# Shaping a nanobody interface with ClpS

Target, the ATP-dependent Clp protease adapter protein ClpS from Pseudomonadota: MAGRDSDTAIYKEDKTKAKEKSPSMYKILLLNDDFTPMEFVIEVLKIFFYMNQDEATRIMLKVHTEGVGVCGVYTSDIANTKVKQVVAFARKNQHPLRCVMEEN

Starting nanobody (VHH): ELQLVESGGGLVQAGGSLTVSCAASGRTFSIYRMGWSRQAPGKERELVAGISRRGRTRYADTVKGRFTISRDNAKNTLYLQMNSLKPEDTAMYYCAALRNLPDYTYTRYWGQGTQVTVSG

Here is the predicted structure of the unmutated complex.
């Protein structure tokens, strides 16, 4: 229940400096491997990151050619959940796809 | 068309070793990524190890350090050396071959499996 710039404009109180910054954001990365098929990477991007076919294909090609592709930027809890969901989906389909998060 | 036939499964005591093999018949074994998956009773099939066309390997955490995947493209044969076997390794072991197609779809072929049973 942190203070905000909302309807409290008539009363201002200095918030702690930690509350003045956005929460830490995390980017989710897919890493190239020599095993996961391209179509599967596209499906992951569409299912878990809500990309359309064209965007998913573009990011998949970045993963393939550059070794890494950014899937999105989220708060820690959301990023962690999405990473676990992606890895579980990949393992269920017998692919060793690597998905990690790092502070943005 | 690629056909895959596994062999070498059997009964082995815990702590023991076993090698399973996968013979491929077809024209171009060398263009496939290859792998081993396993399925224990009542469980879903899981990836155990993979090897790329160029020989890069990847392992499931549960077998890393104990299992070694290798391929011999001249003999069209895939191997899995399994050491320090545990009862949890009991499963049907399947060979798989996979390649991407130009339209970004892919093909995957499976063998029929070879049973590995670890007792004790």
């Amino acid at each position: 229940m942190a203070g905000r710039d909302s309807d409290t404009a008539i009363y201002k109180e200095d918030k702690t400096k930690a509350k003045e910054k956005s929460p830490s954001m995390y980017k989710i990365l897919l890493l190239n491997d020599d095993f996961t098929p391209m179509e599967f990477v596209i499906e992951v991007l569409k299912i878990f990151f809500y990309m359309n076919q064209d965007e998913a294909t573009r990011i998949m090609l970045k993963v393939h050619t550059e070794g890494v592709g950014v899937c999105g930027v989220y708060t820690s809890d959301i990023a962690n959940t999405k990473v676990k969901q992606v890895v579980a989906f990949a393992r269920k389909n017998q692919h060793p796809l690597r998905c990690v998060m790092e502070e943005n | 068309e690629l056909q895959l036939v596994e062999s070498g499964g059997g009964l082995v005591q815990a702590g023991g070793s076993l090698t399973v093999s996968c013979a491929a018949s077809g024209r171009t074994f060398s263009i496939y990524r290859m792998g081993w998956s396993r399925q224990a009773p009542g469980k879903e099939r899981e990836l155990v190890a993979g090897i790329s066309r160029r020989g890069r390997t990847r392992y499931a955490d549960t077998v890393k350090g104990r299992f070694t995947i290798s391929r011999d493209n001249a003999k069209n044969t895939l191997y899995l050396q399994m050491n320090s076997l545990k009862p949890e390794d009991t499963a049907m072991y399947y060979c798989a071959a996979l390649r991407n197609l130009p339209d970004y779809t892919y093909t995957r072929y499976w063998g029929q499996g070879t049973q590995v049973t670890v007792s004790g």

The site on ClpS includes two loop segments, D34 to P37 and Q94 to P96, and neighboring helical residues such as M38, E39, T57, M60, L61 and N93. The nanobody meets it with all three CDR loops and part of its framework. Numbering is sequential along each chain and follows no antibody scheme.

All structures here are predicted, and every change in binding comes from a computational assessment of them, with nothing measured. Each candidate is built on the best design so far, called the reference, and compared with it.

## Around target F35 and M38

What does G50L do in the binder's CDR2?

Prediction: The modelled interaction gets much stronger. Binder G50 has no side chain and only grazes target F35, whereas leucine rests against both F35 and P96. It probably fills a gap between these nonpolar rings, burying surface on both target loops. G50L is carried forward.

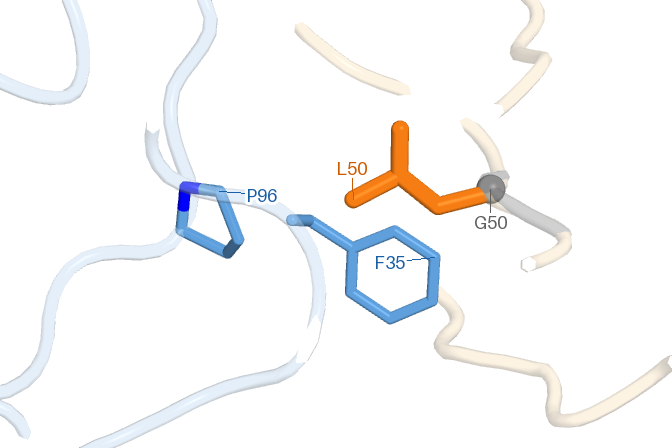
G50L beside target F35 and P96, with the old binder overlaid on the new pose, the old side chain gray, the new one orange and target residues blue. Only one of the repeated predictions is pictured each time, with dashes for its possible hydrogen bonds; the description keeps to bonds found in a majority of the models.

How does N100D fare in CDR3?

Prediction: Predicted affinity rises. Both residues lie against target M38 and hydrogen-bond to its backbone, so the contacts alone do not explain the gain. M38 sits at the start of a helix, where a negative charge may suit exposed backbone NH groups better than a neutral amide does. Meanwhile, binder R33 moves its hydrogen bond from the backbone of target D34 to that of F35. N100D joins the reference.

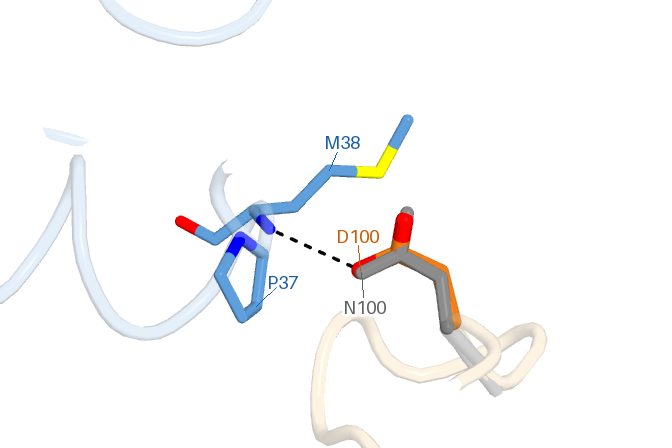
N100D with target P37 and M38.

What follows from R58Y in CDR2?

Prediction: This candidate ranks higher. Arginine contacts target F35 but places its positive charge near target R98. Tyrosine keeps the F35 contact, adds target P96 and removes the charge. Better packing and relief from repulsion may both contribute. R58Y is kept.

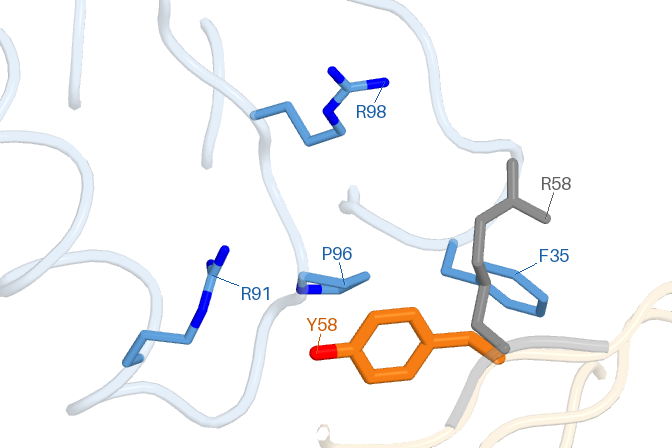
R58Y with target F35, R91, P96 and R98.

## CDR1 and CDR2 beside target D34 and F35

Does R33K in CDR1 make a difference?

Prediction: The ranking hardly moves. Arginine leans on target F35 and hydrogen-bonds to its backbone, while lysine bonds to the backbone of target D34 instead. This loop seems to accept either long, positive hydrogen-bond donor. The reference keeps R33.

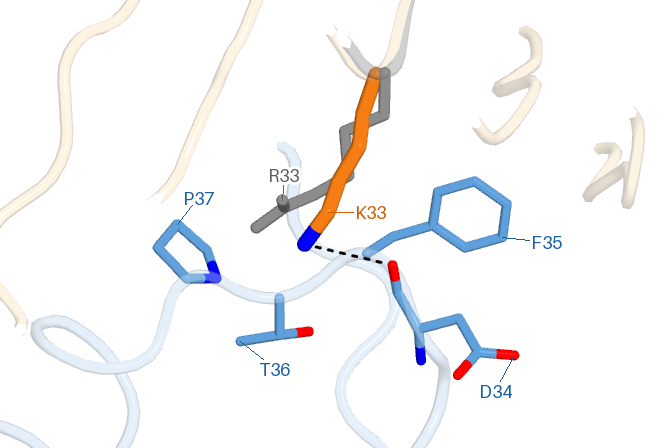
R33K with target D34, F35, T36 and P37.

What happens with R56S in CDR2?

Prediction: Predicted affinity stays about level. Arginine lies against target D34 and forms a salt bridge with it, and the much shorter serine offers a hydrogen bond to the same residue. The charge pair appears dispensable, but the substitution brings no gain and is not adopted.

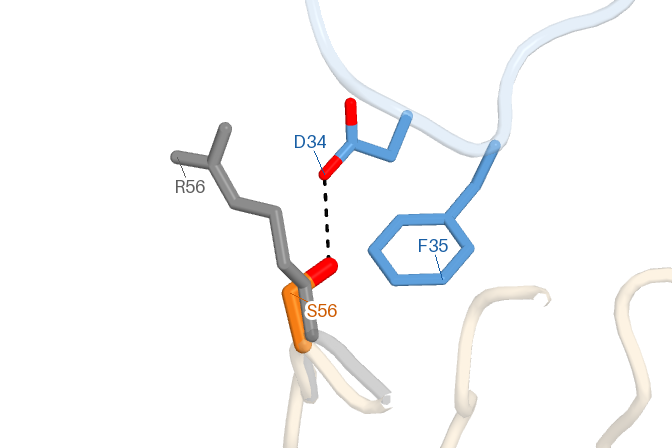
R56S with target D34 and F35.

And R56I, at the same position?

Prediction: Again the calculation shows no clear preference. Isoleucine gives up the salt bridge and only brushes target D34 and F35. Taken with serine, this suggests that a polar bond from here adds little, perhaps because water competes for it. Binder R56 stays.

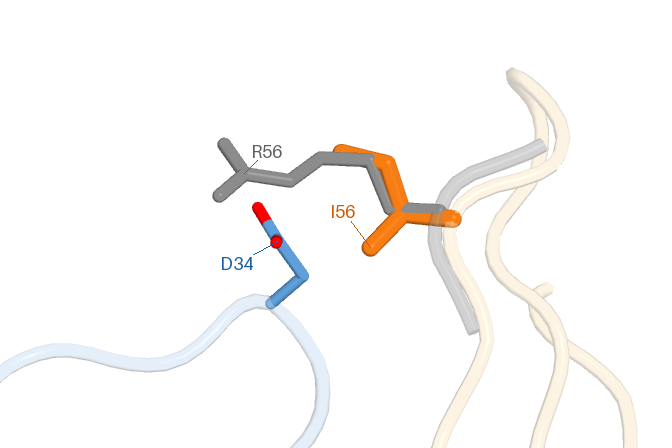
R56I with target D34.

How does T57I, next along the binder's CDR2, compare?

Prediction: It is predicted to bind about as well as the reference. Threonine and isoleucine each make only glancing contact with target F35. Extra hydrophobicity probably earns little when it brings no closer packing. The binder retains T57.

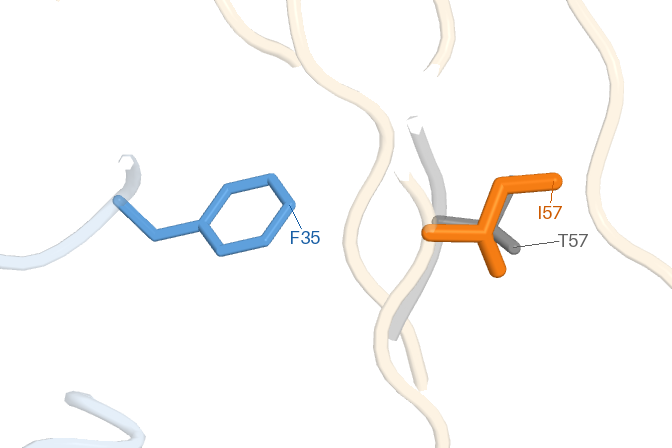
Binder T57I with target F35.

## CDR3 at the target helices, and the margins of CDR2

What is the effect of Y104M in CDR3?

Prediction: The modelled interaction is essentially as strong as before. Tyrosine spreads over target M38, T57, M60 and L61, and of these methionine keeps only T57. The main-chain hydrogen bond with target E39 survives, and binder R33 gains a bond to the backbone of target D34. These bonds may help explain why the reduced packing is tolerated. Y104 remains in the reference.

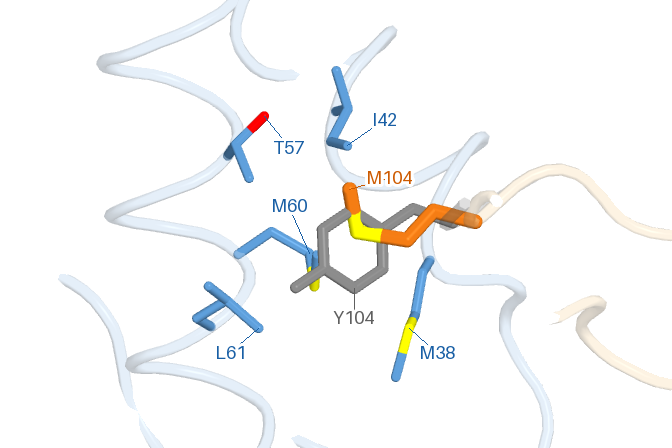
Y104M with target M38, I42, T57, M60 and L61.

Where does R54K in CDR2 rank?

Prediction: It comes out about even with the reference. Neither side chain holds a lasting contact with ClpS, and the positive charge is conserved, which fits a neutral result. Binder R33 picks up the bond to the target D34 backbone without evident benefit. R54K is set aside.

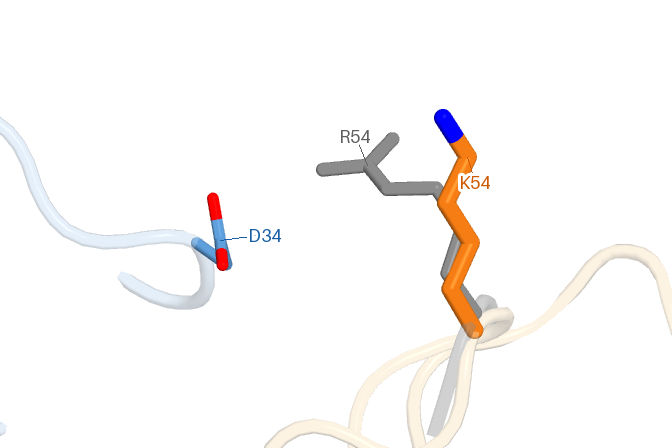
R54K with target D34.

Does I51V in CDR2 change anything?

Prediction: Computed affinity is much the same. Isoleucine only skims target F35, as does the smaller valine, so there is probably little interface packing to lose. The bond from binder R33 to the target D34 backbone appears here too. The reference keeps I51.

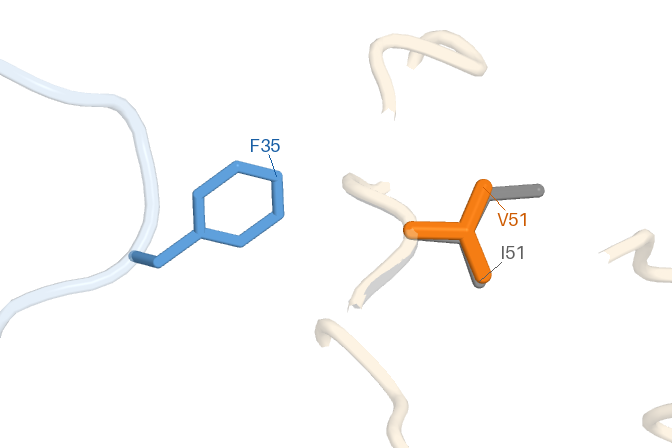
I51V with target F35.

## CDR3 along target P37, M38 and E39

What does D100V do in CDR3?

Prediction: Predicted affinity falls sharply. Valine settles against target P37 and loses both the contact with target M38 and the hydrogen bond to its backbone, which a hydrocarbon side chain cannot make. Binder Y104 also loses its packing against target T57, M60 and L61, suggesting that aspartate helps position the loop. A new hydrogen bond from binder S37 to target Q94 does not compensate, and D100 stays.

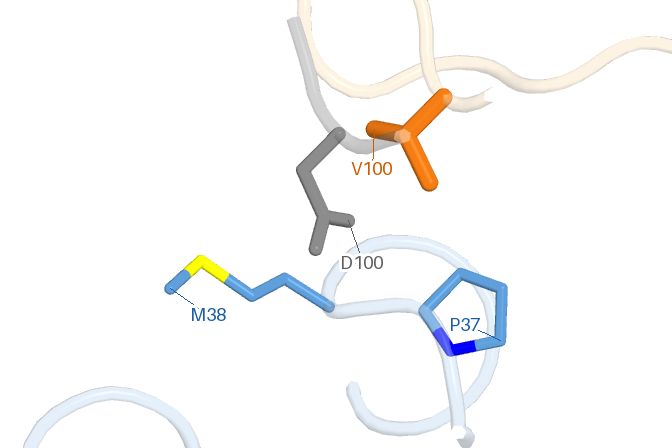
D100V with target P37 and M38.

How does the longer, unbranched side chain of D100M fare?

Prediction: It is strongly disfavored by the calculation. Methionine likewise trades the target M38 interactions for contact with P37, and binder Y104 comes away from target T57 and L61. Binder S37 and the L47 backbone gain hydrogen bonds to target Q94, without rescuing the candidate. Such similar results from differently shaped nonpolar residues point to the missing polar anchor as the likely cause. D100 is retained.

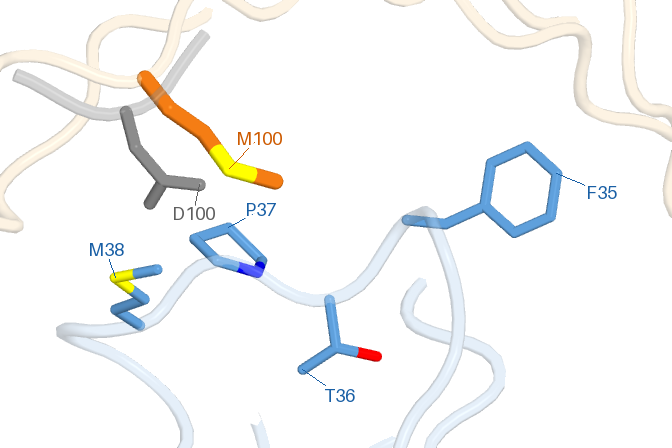
D100M with target F35, T36, P37 and M38.

What comes of L98I in CDR3?

Prediction: The candidate ranks alongside the reference. Leucine sits against target P37, while its isomer makes only light contact with target P37 and H95. Close packing from this position therefore seems to contribute little. The binder keeps L98.

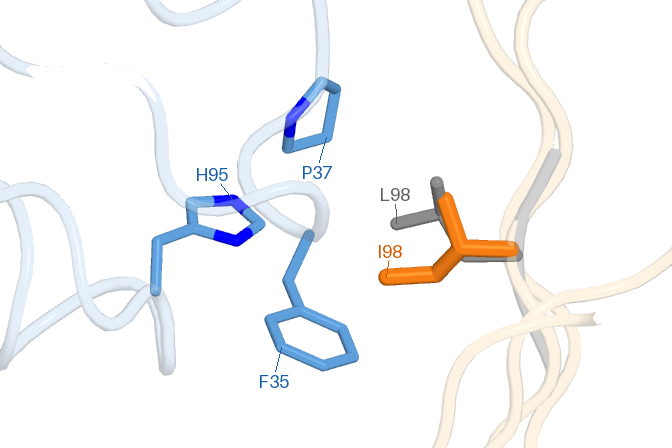
L98I with target F35, P37 and H95.

Does Y106F in CDR3 alter the result?

Prediction: There is no appreciable change in modelled binding. Phenylalanine lies against target P37 and E39 just as tyrosine does, suggesting that the ring does the work and the hydroxyl is optional. With nothing gained, Y106 stays.

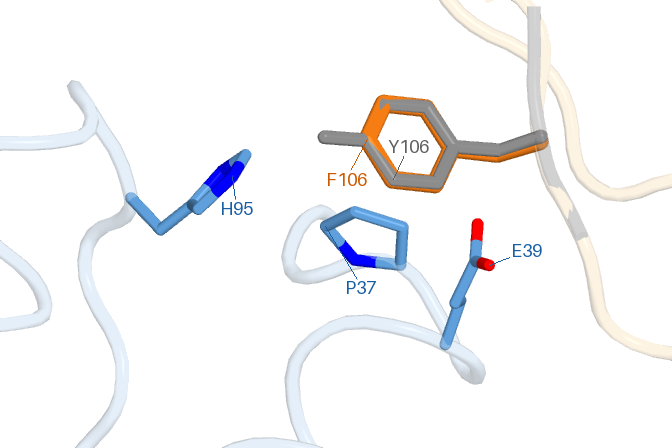
Y106F with target P37, E39 and H95.

How does Y104I in CDR3 compare?

Prediction: Expected affinity holds roughly steady. Isoleucine keeps target M38 and M60 but gives up T57 and L61, and binder D100 loses its packing against M38. Tyrosine, methionine and isoleucine cover this patch differently, yet all preserve the main-chain bond with target E39, which may matter more than the exact side-chain shape. Y104I is not carried forward.

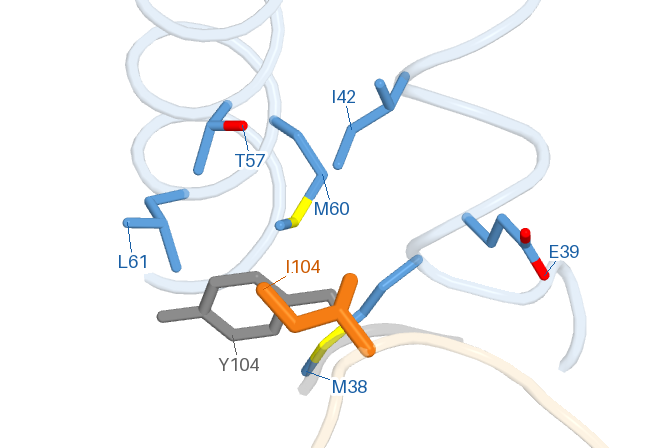
Y104I with target M38, E39, I42, T57, M60 and L61.

## Around the target rings F35, P37 and P96

What happens with Y58H in CDR2?

Prediction: The calculation rates the two about equally. Histidine preserves tyrosine's contacts with target F35 and P96. It is also a flat ring and is usually uncharged at neutral pH, which may be why both suit a position where arginine comes close to target R98. Y58 remains.

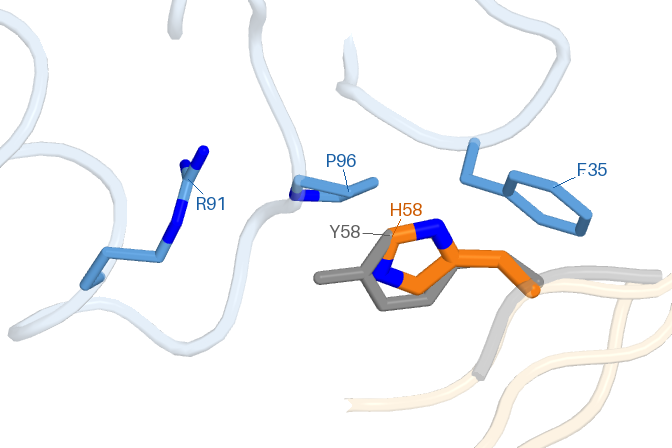
Y58H with target F35, R91 and P96.

What is the effect of Y106I in CDR3?

Prediction: This candidate is predicted to bind far worse. Isoleucine still meets target P37 but no longer rests against E39, and binder R108 loses its hydrogen bond to the backbone of target N93. Since phenylalanine is tolerated, an aromatic ring probably supplies a reach and flat shape that the shorter, branched chain lacks. The reference keeps Y106.

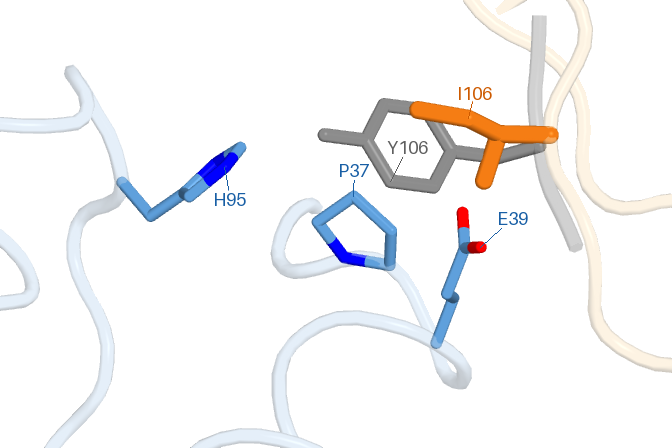
Y106I with target P37, E39 and H95.

Where does S52G in CDR2 rank?

Prediction: It ranks about the same as the reference. Serine touches target F35, and removing its side chain leaves only a faint contact. The loss may matter little because binder L50 and Y58 also cover that ring. S52G is not adopted.

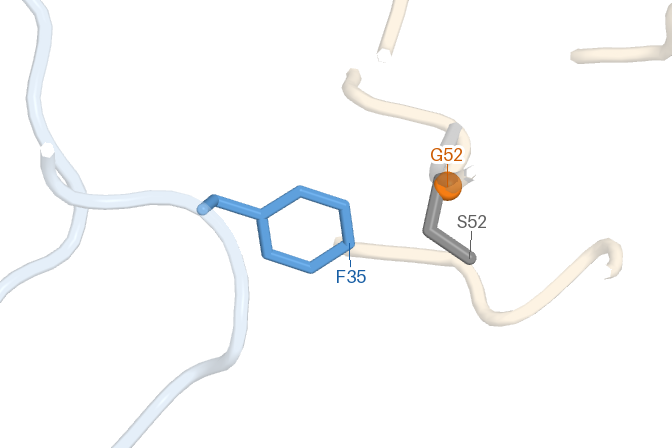
S52G with target F35.

## The whole interface

The best design overall is G50L+N100D+R58Y, which is predicted to bind far better than the starting nanobody and has a confidently modelled interface.

Its sequence: ELQLVESGGGLVQAGGSLTVSCAASGRTFSIYRMGWSRQAPGKERELVALISRRGRTYYADTVKGRFTISRDNAKNTLYLQMNSLKPEDTAMYYCAALRDLPDYTYTRYWGQGTQVTVSG

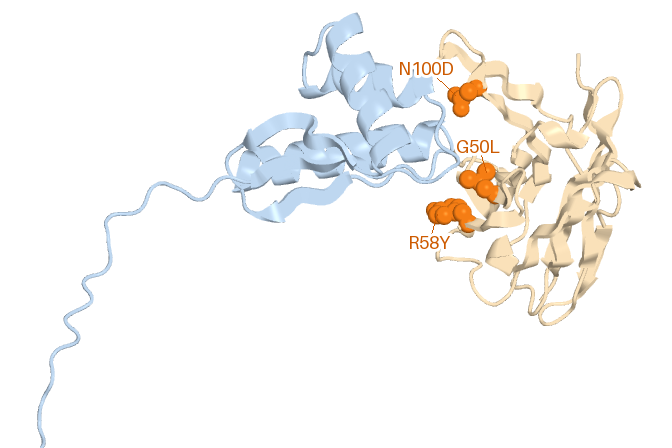
The whole final complex, with ClpS pale blue, the nanobody pale orange and the side chains that differ from the start as orange spheres.

The predictions favor a binder that covers target F35 and P96 together, with leucine at binder position 50 and a ring, tyrosine or histidine, at 58. Along target P37 to E39, they favor a small hydrogen-bond acceptor at binder position 100, aspartate ahead of asparagine, and an aromatic residue, tyrosine or phenylalanine, at 106.

Binder position 104 accepts each of the sizeable hydrophobic residues tried, with its backbone bond to target E39 intact. Binder positions 33, 51, 52, 54, 56, 57 and 98 tolerate the individual substitutions tested but gain nothing from them. Binder R45, L47, R108 and W110 engage the target's N93 to P96 stretch, and binder T105 meets target E39, though no candidate tests their importance.

The calculation argues against leaving binder position 50 without a side chain, placing arginine at 58 near target R98, putting a nonpolar residue at 100, or exchanging the ring at 106 for a branched aliphatic chain such as isoleucine.